# An antibody Fv against a Rhodococcus antitoxin

The target is an antitoxin from Rhodococcus, or possibly one domain of it: MLTYPEELSVTVRRVQDTIERIVGNGSVHGIRISVTPTGRIVALEIPPEAYNWSPDVLATRITAAHDLASADADEQARYARVELADDLRIRRIVSGIGQR

The starting Fv, with each chain numbered sequentially: VH: EVQLVESGAEVKKPGSSVKVSCKASGGTFRLYIITWVRQAPGQGLEWVGGFRIMRGIANYAQKFQGRVTITADESTSTAYMELTSLTSEDTAVYYCARLDLATLDGLDPWGQGTLVTVSS VL: DIQLTQSPSSLSASVGDRVTITCQASQDLSDDVNWYQQKPGKAPNLLIYDAYYLHTGVPSRFRGSGSGTDFTFTISSLQPEDIATYYCQQEGLKTATFGQGTRLEIK

Predicted starting complex, target first:
Amino acid sequence: MLTYPEELSVTVRRVQDTIERIVGNGSVHGIRISVTPTGRIVALEIPPEAYNWSPDVLATRITAAHDLASADADEQARYARVELADDLRIRRIVSGIGQR
Amino acid sequence: EVQLVESGAEVKKPGSSVKVSCKASGGTFRLYIITWVRQAPGQGLEWVGGFRIMRGIANYAQKFQGRVTITADESTSTAYMELTSLTSEDTAVYYCARLDLATLDGLDPWGQGTLVTVSS
Amino acid sequence: DIQLTQSPSSLSASVGDRVTITCQASQDLSDDVNWYQQKPGKAPNLLIYDAYYLHTGVPSRFRGSGSGTDFTFTISSLQPEDIATYYCQQEGLKTATFGQGTRLEIK
């Protein structure tokens, strides 16, 4: 997969920096959660009507919102890794042409 | 327009096992809970269990705990329900249905149902 | 496991009547109750989600209400095609318990 060690290093760092900034979002019944690709919660909004929910229902709705946010973060991370794979493929092609 | 298509009817002997499949087309399978519901002749709907695709987590009704295994294969968008140690009381139509985590708007769609008949 | 108890178990009514079915939960479900119609030989159809929202294409004569432990399903003017069994269902990530059903017949 490596064609140029220095260009690979820059590309990998760029993708890692992109992934580290990813925030996935999910919403269920007015619960809004934002998470990192590792599932760490960086924002949680609980609507006023949640004060009337049973604890079990609140826990269920938070869990569902977290699942949606995690799926969103995973999809964003997947696109970033696809960009890396495509970039490395193109660099190998260009590298082969330039060395002639 | 999500569709769920189940495997065909089965005739089983007591003490054996059955595995019913439920293939989803359309939508985002990863965001589903695939729910299994059975209905014995002349009886009501009975929840058997469900599978959260994204987490790989199964939940079972207490009545079926220890006899049922629900799984899924994301690569084929197919869920499975296996019920073991069959008795005549397990004769029923077995439905799969989808809960979409993106909406939480109830079970829709349903599969067409799979008749499982347990007889000697 | 959550228990859902429907009342009545069966009823007969005339075309044009208002029909009411209740569903009582063993614990507070907030508004996480759905209603289904099932005709003989068919899979159930979703009618109402989150206690009161009509599913796409469901006629406006169907209505749901309630929250907590007590839920109500109403047909404002019964039609011949409403002959079916009706189910309430608890919606959740872990469970999806159904009521025992209410068989509706037309006189």
């Amino acid at each position: 997969m490596l064609t140029y060690p220095e260009e690979l290093s820059v590309t990998v760092r760029r993708v890692q920096d992109t992934i580290e900034r990813i925030v996935g979002n999910g919403s269920v019944h007015g619960i809004r959660i934002s998470v990192t690709p590792t599932g760490r919660i960086v924002a949680l909004e609980i609507p006023p009507e949640a004060y009337n929910w049973s604890p079990d229902v609140l826990a269920t709705r938070i869990t569902a919102a977290h699942d949606l946010a995690s799926a969103d973060a995973d999809e964003q991370a997947r696109y970033a890794r696809v960009e890396l794979a495509d970039d490395l493929r193109i660099r190998r092609i260009v590298s082969g042409i330039g060395q002639r | 327009e999500v569709q769920l298509v189940e495997s065909g009817a089965e005739v089983k002997k007591p003490g054996s096992s059955v595995k019913v499949s439920c293939k989803a087309s359309g939508g985002t399978f990863r965001l589903y809970i695939i729910t299994w519901v059975r209905q014995a002749p002349g009886q009501g709907l009975e929840w058997v269990g469900g599978f959260r695709i994204m987490r790989g987590i199964a939940n079972y009704a207490q009545k079926f705990q220890g006899r049922v295994t629900i799984t899924a294969d994301e690569s084929t968008s197919t869920a499975y329900m296996e019920l073991t140690s069959l008795t005549s009381e397990d004769t029923a139509v077995y439905y799969c249905a989808r809960l979409d985590l993106a909406t939480l708007d109830g079970l829709d769609p349903w599969g067409q149902g799979t008749l499982v008949t347990v007889s000697s | 496991d959550i228990q859902l108890t429907q009342s009545p178990s069966s009823l007969s009514a005339s075309v044009g009547d208002r029909v009411t079915i209740t569903c009582q939960a063993s614990q507070d479900l907030s508004d996480d109750v759905n209603w289904y119609q099932q005709k003989p030989g068919k899979a159930p159809n979703l009618l109402i989600y989150d206690a009161y929202y009509l599913h796409t294409g469901v006629p406006s004569r169907f209505r749901g209400s309630g929250s907590g432990t007590d839920f109500t399903f109403t047909i404002s003017s019964l039609q011949p095609e409403d002959i079916a069994t009706y189910y309430c269902q608890q919606e959740g990530l872990k469970t999806a318990t159904f009521g025992q059903g209410t068989r509706l017949e037309i006189k």

Every structure and effect described here is predicted, and none rests on a binding measurement.

## CDR-L3, CDR-H2 and the target helix

With VL Gly92→Asn, predicted affinity increases. Glycine makes no steady contact from this CDR-L3 position, whereas asparagine packs against the target's Val57. The pose also shifts: VH Arg52 gains hydrogen bonds to target Thr63 and VH Leu31 meets Asp67, while VH Arg55 loses its bond to Ser70. The benefit may therefore come partly from reseating the Fv. This mutant becomes the parent, the design on which further replacements are made.

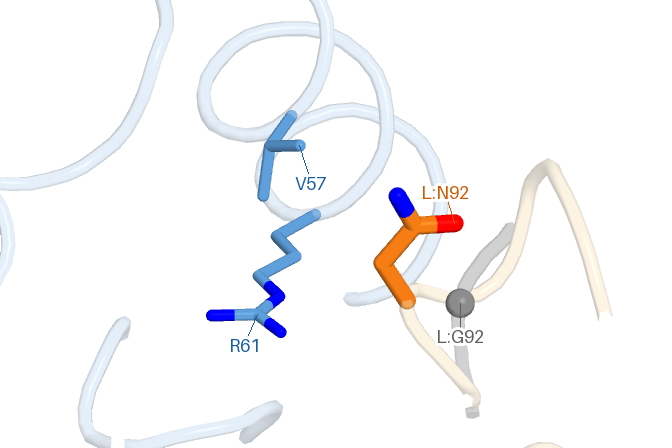
VL Gly92→Asn near target Val57 and Arg61, with the old binder laid onto the new pose, the old side chain gray, the new one orange and target residues blue. Dashes in these pictures mark polar contacts in a single prediction; the text goes by what most predictions agree on, which may be fewer bonds.

VH Arg55→Tyr + VL Asp32→Leu is strongly disfavored by the calculation. In the parent, VH Arg55 forms a salt bridge with target Asp67 and hydrogen bonds to Thr63 and His66, while VL Asp32 pairs with target Arg61. Both charges disappear, and the mutant cannot be placed reliably on the target. Lost charge pairing is a plausible cause, but this mutant cannot separate the replacements.

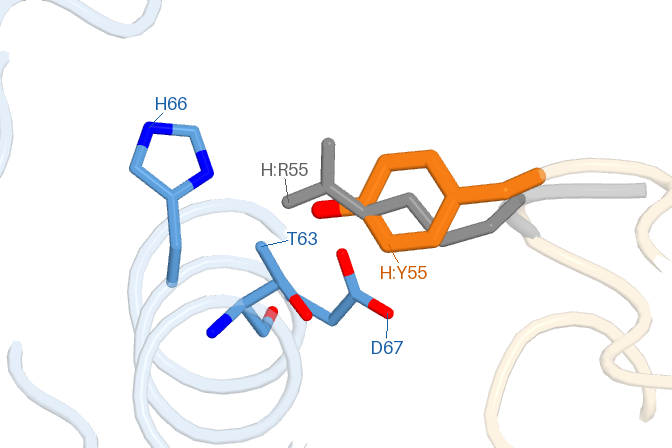
VH Arg55→Tyr laid onto the parent's pose, with target Thr63, His66 and Asp67.

The modelled interaction gets weaker with VH Leu104→Gln + VL Leu93→Ala. Glutamine in CDR-H3 still rests on target Val28, but brings a polar amide to a hydrophobic partner. VL Leu93 grazes several target residues, and the shorter alanine brushes only Thr60. Either loss of nonpolar surface could matter.

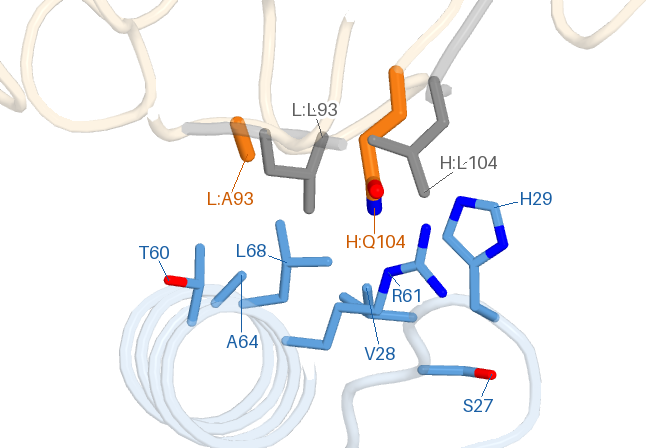
VH Leu104→Gln + VL Leu93→Ala among target Val28, His29, Thr60, Arg61 and Ala64.

VH Met54→Ile + VL Asn92→Asp leaves predicted affinity about the same. Isoleucine keeps methionine's packing on target Asp67 and adds Ala71, while the aspartate gives up Val57 and only skims Thr60. The pose moves, bringing CDR-H3 into new contacts at the expense of VH Leu31. Gains and losses may cancel, and the parent stays.

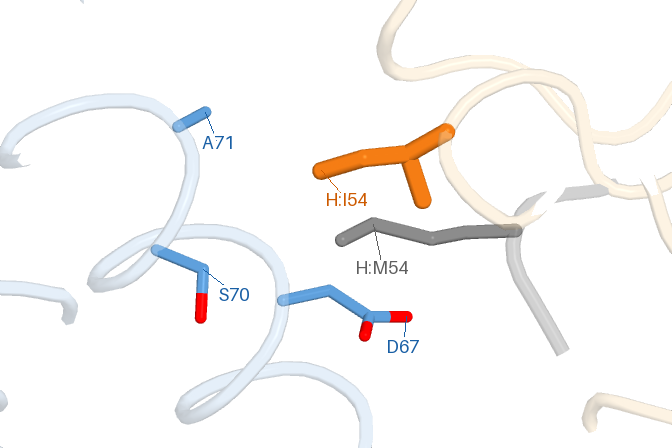
VH Met54→Ile beside target Asp67, Ser70 and Ala71.

Predicted affinity decreases with VH Arg52→Ser + VL Asn92→Gly. The arginine bridges to target Asp67, hydrogen-bonds to Thr63 and packs on Ala64; serine, short and uncharged, holds none of these. Glycine again loses Val57, and the pose shifts. Because this also undoes the earlier helpful replacement, the decrease cannot be assigned to VH Arg52 alone.

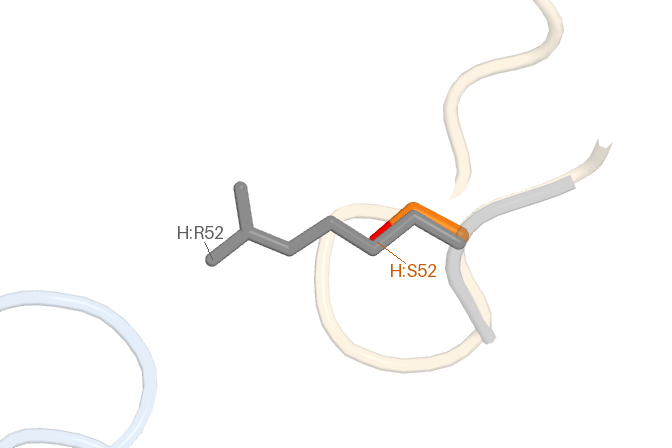
VH Arg52→Ser, with the old binder laid onto the new pose and no target residue close enough to draw.

## The CDR-H3 side of the interface

VH Leu104→Phe + VL Leu93→Phe is predicted to be harmful. The VH ring packs on target Val28 and Ala64 and the VL ring on Thr60, but neighboring VL Asn92 loses Val57. Rigid aromatic rings may fit this surface less well than leucines, even where they make new contacts.

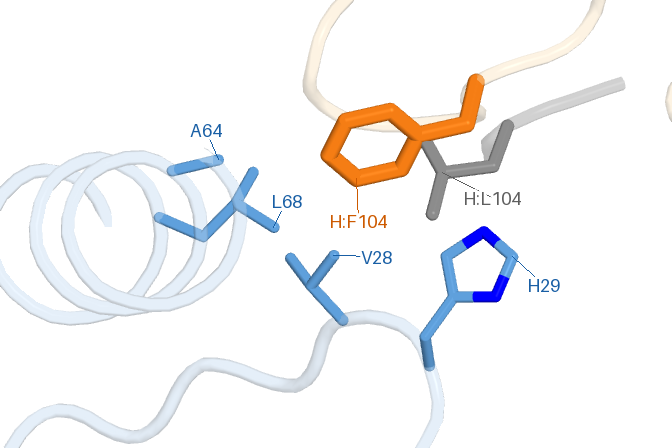
VH Leu104→Phe with target Val28, His29, Ala64 and Leu68.

The calculation disfavors VH Leu31→Tyr + VH Leu104→Asp. Tyrosine in CDR-H1 keeps target Leu68 and Ala71 but loses Asp67. The aspartate stays on Val28 and hydrogen-bonds to His29. Elsewhere, VL gains contacts, but VH Arg30 loses its salt bridge to target Asp74 and VH Arg52 its bonds to Thr63. Those losses, or the cost of placing a charge against valine, may outweigh the gains.

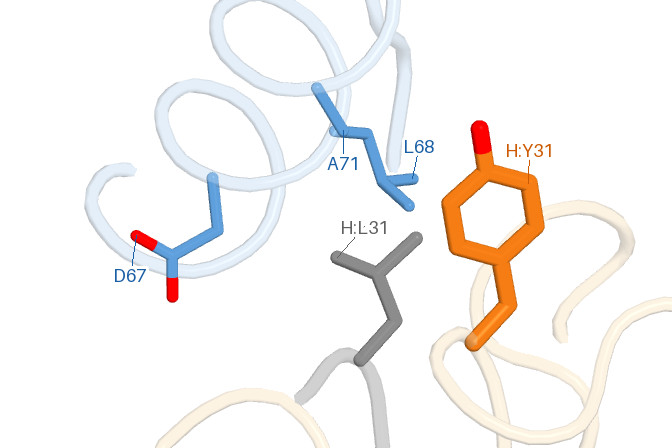
VH Leu31→Tyr beside target Asp67, Leu68 and Ala71.

With VH Arg52→His + VH Leu101→Pro, the modelled interaction gets much weaker. No dependable pose emerges to compare with the parent, where Arg52 engages target Thr63 and Asp67 and Leu101 lies on Ala64. Histidine is shorter than arginine and mostly neutral, and proline restricts the CDR-H3 backbone, so either could be responsible.

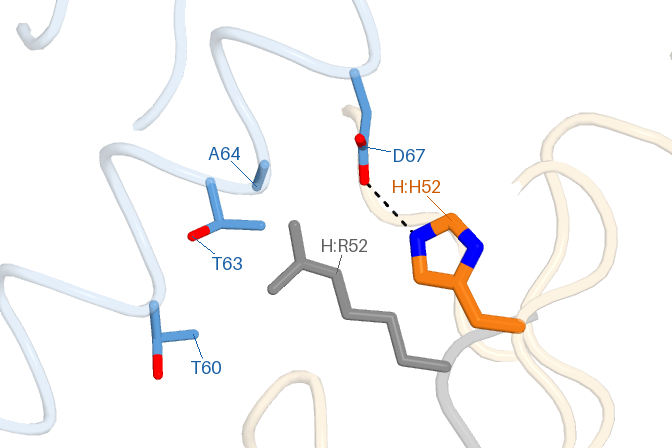
VH Arg52→His with target Thr60, Thr63, Ala64 and Asp67.

VH Met54→Ile + VL Leu93→Ser is favored by the calculation. Isoleucine again adds target Ala71 to the Asp67 contact. Serine trades leucine's glancing contacts for a backbone hydrogen bond to Thr60. In the shifted pose, VH Arg55 regains Ser70, VH Leu101 meets Asp67 and VH Leu104 reaches His29, although VH Leu31 loses packing. A small residue at VL 93 may let the loop settle, but neither replacement is tested alone. Both are carried into the new parent.

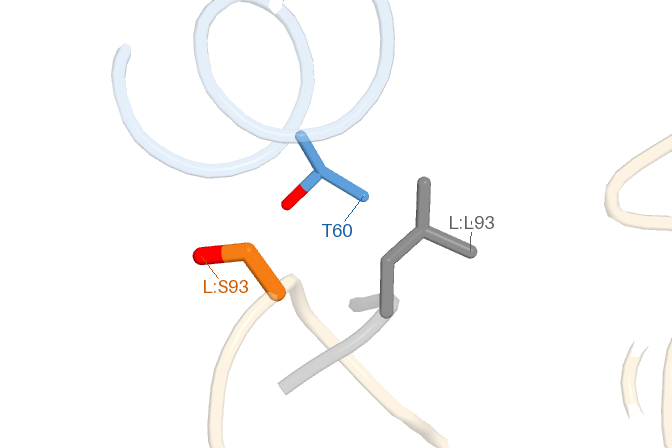
VL Leu93→Ser beside target Thr60, with the old binder laid onto the new pose.

Predicted affinity decreases sharply with VH Leu104→Met + VL Ala51→Ser. Leucine now packs on target Val28, His29, Arg61 and Ala64, while the unbranched methionine keeps only Val28 and Ala64. VL position 51 has no steady target contact with either side chain. Poorer packing at VH 104 is the visible explanation, though an indirect effect of the serine on CDR-L2 remains possible.

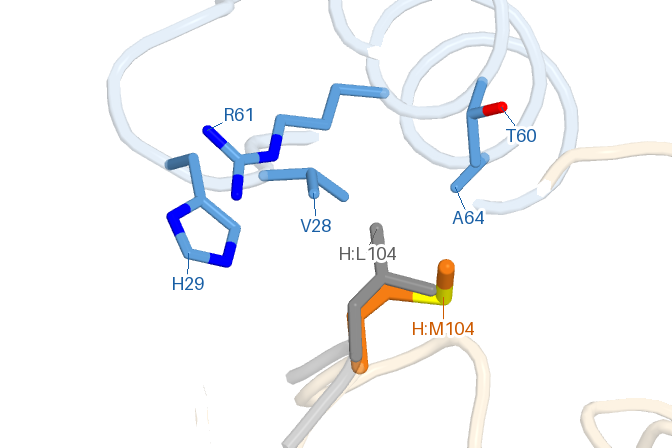
VH Leu104→Met among target Val28, His29, Thr60, Arg61 and Ala64.

## Around Arg61 and along the helix

VL Asp31→Asn is predicted to be harmless, with no clear gain. The salt bridge from this CDR-L1 residue to target Arg61 becomes a hydrogen bond. A similarly sized polar partner seems sufficient here, even without a charge. The parent keeps its aspartate.

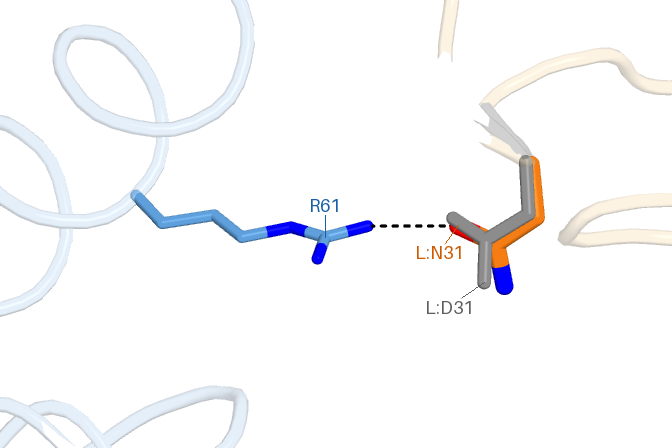
VL Asp31→Asn facing target Arg61.

VH Leu104→Asn makes the modelled interaction much weaker. Asparagine only grazes target Val28 and His29 and loses Arg61 and Ala64. Farther away, VH Arg55 and VL Ser30 lose hydrogen bonds to the target, and a new salt bridge from VL Asp32 to Arg61 does not compensate. This single replacement isolates VH 104. Together with the earlier mutants, it suggests that both leucine's hydrophobicity and its shape suit the site.

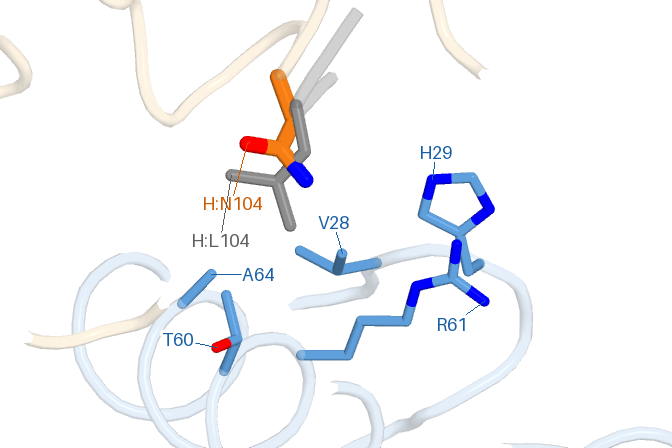
VH Leu104→Asn among target Val28, His29, Thr60, Arg61 and Ala64.

The modelled interaction gets stronger with VH Ala102→Ser + VL Asp32→Ala. Serine packs on target Leu68, which the VH alanine only brushes. At VL 32, both side chains make only marginal contact with Val57 and Arg61, so this parent has no salt bridge there to lose. Closer packing or removal of a poorly paired charge could help, though these small contact changes do not settle the cause. The mutant becomes the parent.

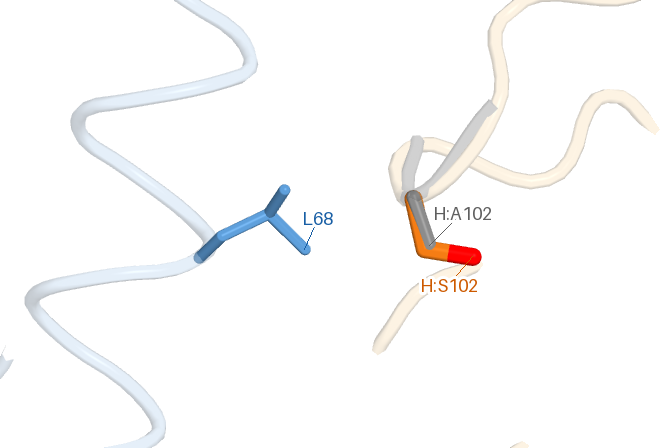
VH Ala102→Ser beside target Leu68.

On its own, VH Arg55→Tyr causes a large decrease in predicted affinity. Tyrosine preserves the hydrogen bonds to target His66 and Ser70 and the packing on Asp67, but cannot form the salt bridge. With so much else retained, the positive charge appears to be what matters. Compare VL 31, where losing a salt bridge costs little: each ion pair has to be judged in its own setting.

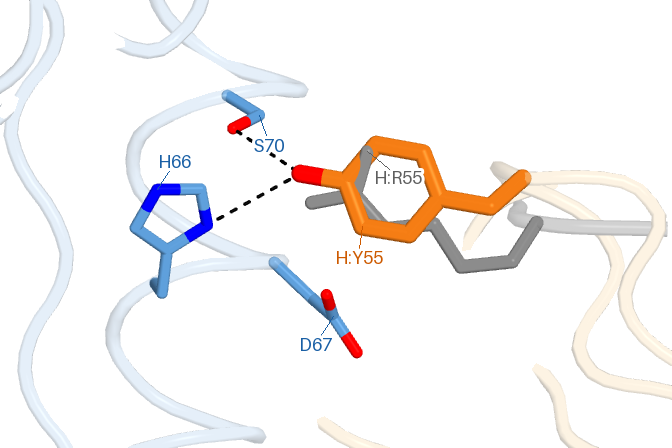
VH Arg55→Tyr with target His66, Asp67 and Ser70.

## CDR-L1

VL Asp31→Trp is disfavored by the calculation. Tryptophan abandons target Arg61 and packs on Asn52 and Trp53 instead. Meanwhile, VL Asp28 loses its hold on target Ser54, and VL Ser30 loses Val57. Since asparagine is tolerated, the likely problem is bulk that disturbs the loop and leaves no polar contact to Arg61 from this position.

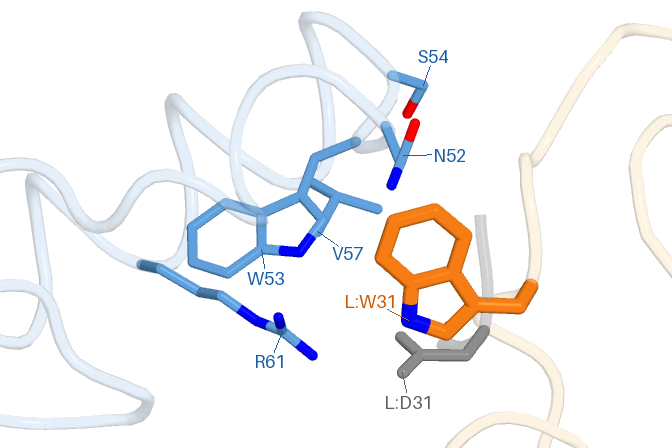
VL Asp31→Trp with target Asn52, Trp53, Ser54, Val57 and Arg61.

Predicted affinity is essentially unchanged by VL Val33→Leu. Neither side chain makes steady contact with the target, consistent with a conservative replacement having little effect. The parent is retained.

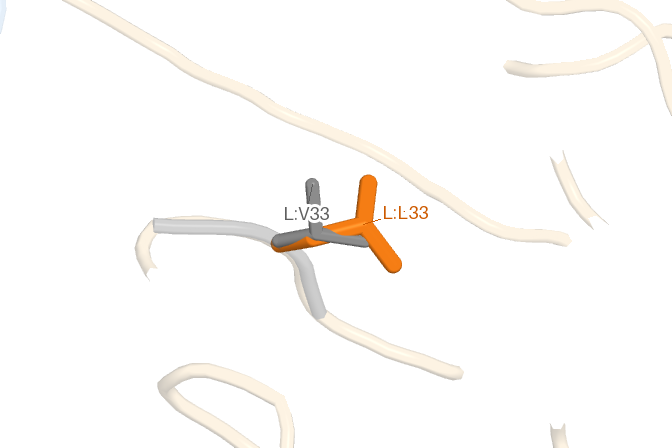
VL Val33→Leu, with no target residue close enough to draw.

## The whole interface

The best design carries VH Met54→Ile + VH Ala102→Ser + VL Asp32→Ala + VL Gly92→Asn + VL Leu93→Ser. The calculation strongly favors it over the starting Fv and models its interface with confidence.

Its sequence is: VH: EVQLVESGAEVKKPGSSVKVSCKASGGTFRLYIITWVRQAPGQGLEWVGGFRIIRGIANYAQKFQGRVTITADESTSTAYMELTSLTSEDTAVYYCARLDLSTLDGLDPWGQGTLVTVSS VL: DIQLTQSPSSLSASVGDRVTITCQASQDLSDAVNWYQQKPGKAPNLLIYDAYYLHTGVPSRFRGSGSGTDFTFTISSLQPEDIATYYCQQENSKTATFGQGTRLEIK

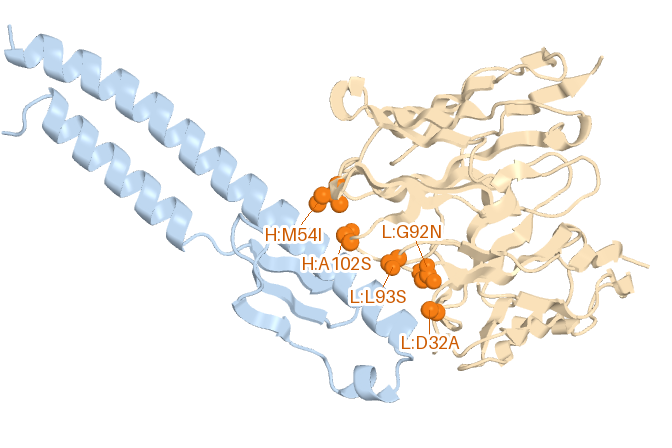
The final complex, with the target pale blue, the binder pale orange and side chains that differ from the start as orange spheres.

The predictions favor positive charge facing the acidic residues of the target helix. VH Arg55 and Arg52 pair with Asp67, and VH Arg30 with Asp74; the evidence is clearest for Arg55. They also favor leucine at VH 104, fitted among target Val28, His29, Arg61 and Ala64. VH Leu31, Ile54, Leu101 and Ser102 add packing along target Asp67, Leu68 and Ala71.

On the VL side, the calculation prefers compact polar side chains. Aspartate or asparagine at VL 31 serves target Arg61, which also pairs with VL Asp50, while VL 32 needs no charge in the final pose. VL Asn92 ends up hydrogen-bonded to target Asp56, and the backbone of VL Ser93 to Thr60. VL Asp28 and Ser30 hold target Ser54.

The predictions argue against removing the CDR-H2 arginines, placing a bulky ring at VL 31, or replacing VH Leu104, where every alternative tried, polar or hydrophobic, appears in a disfavored mutant.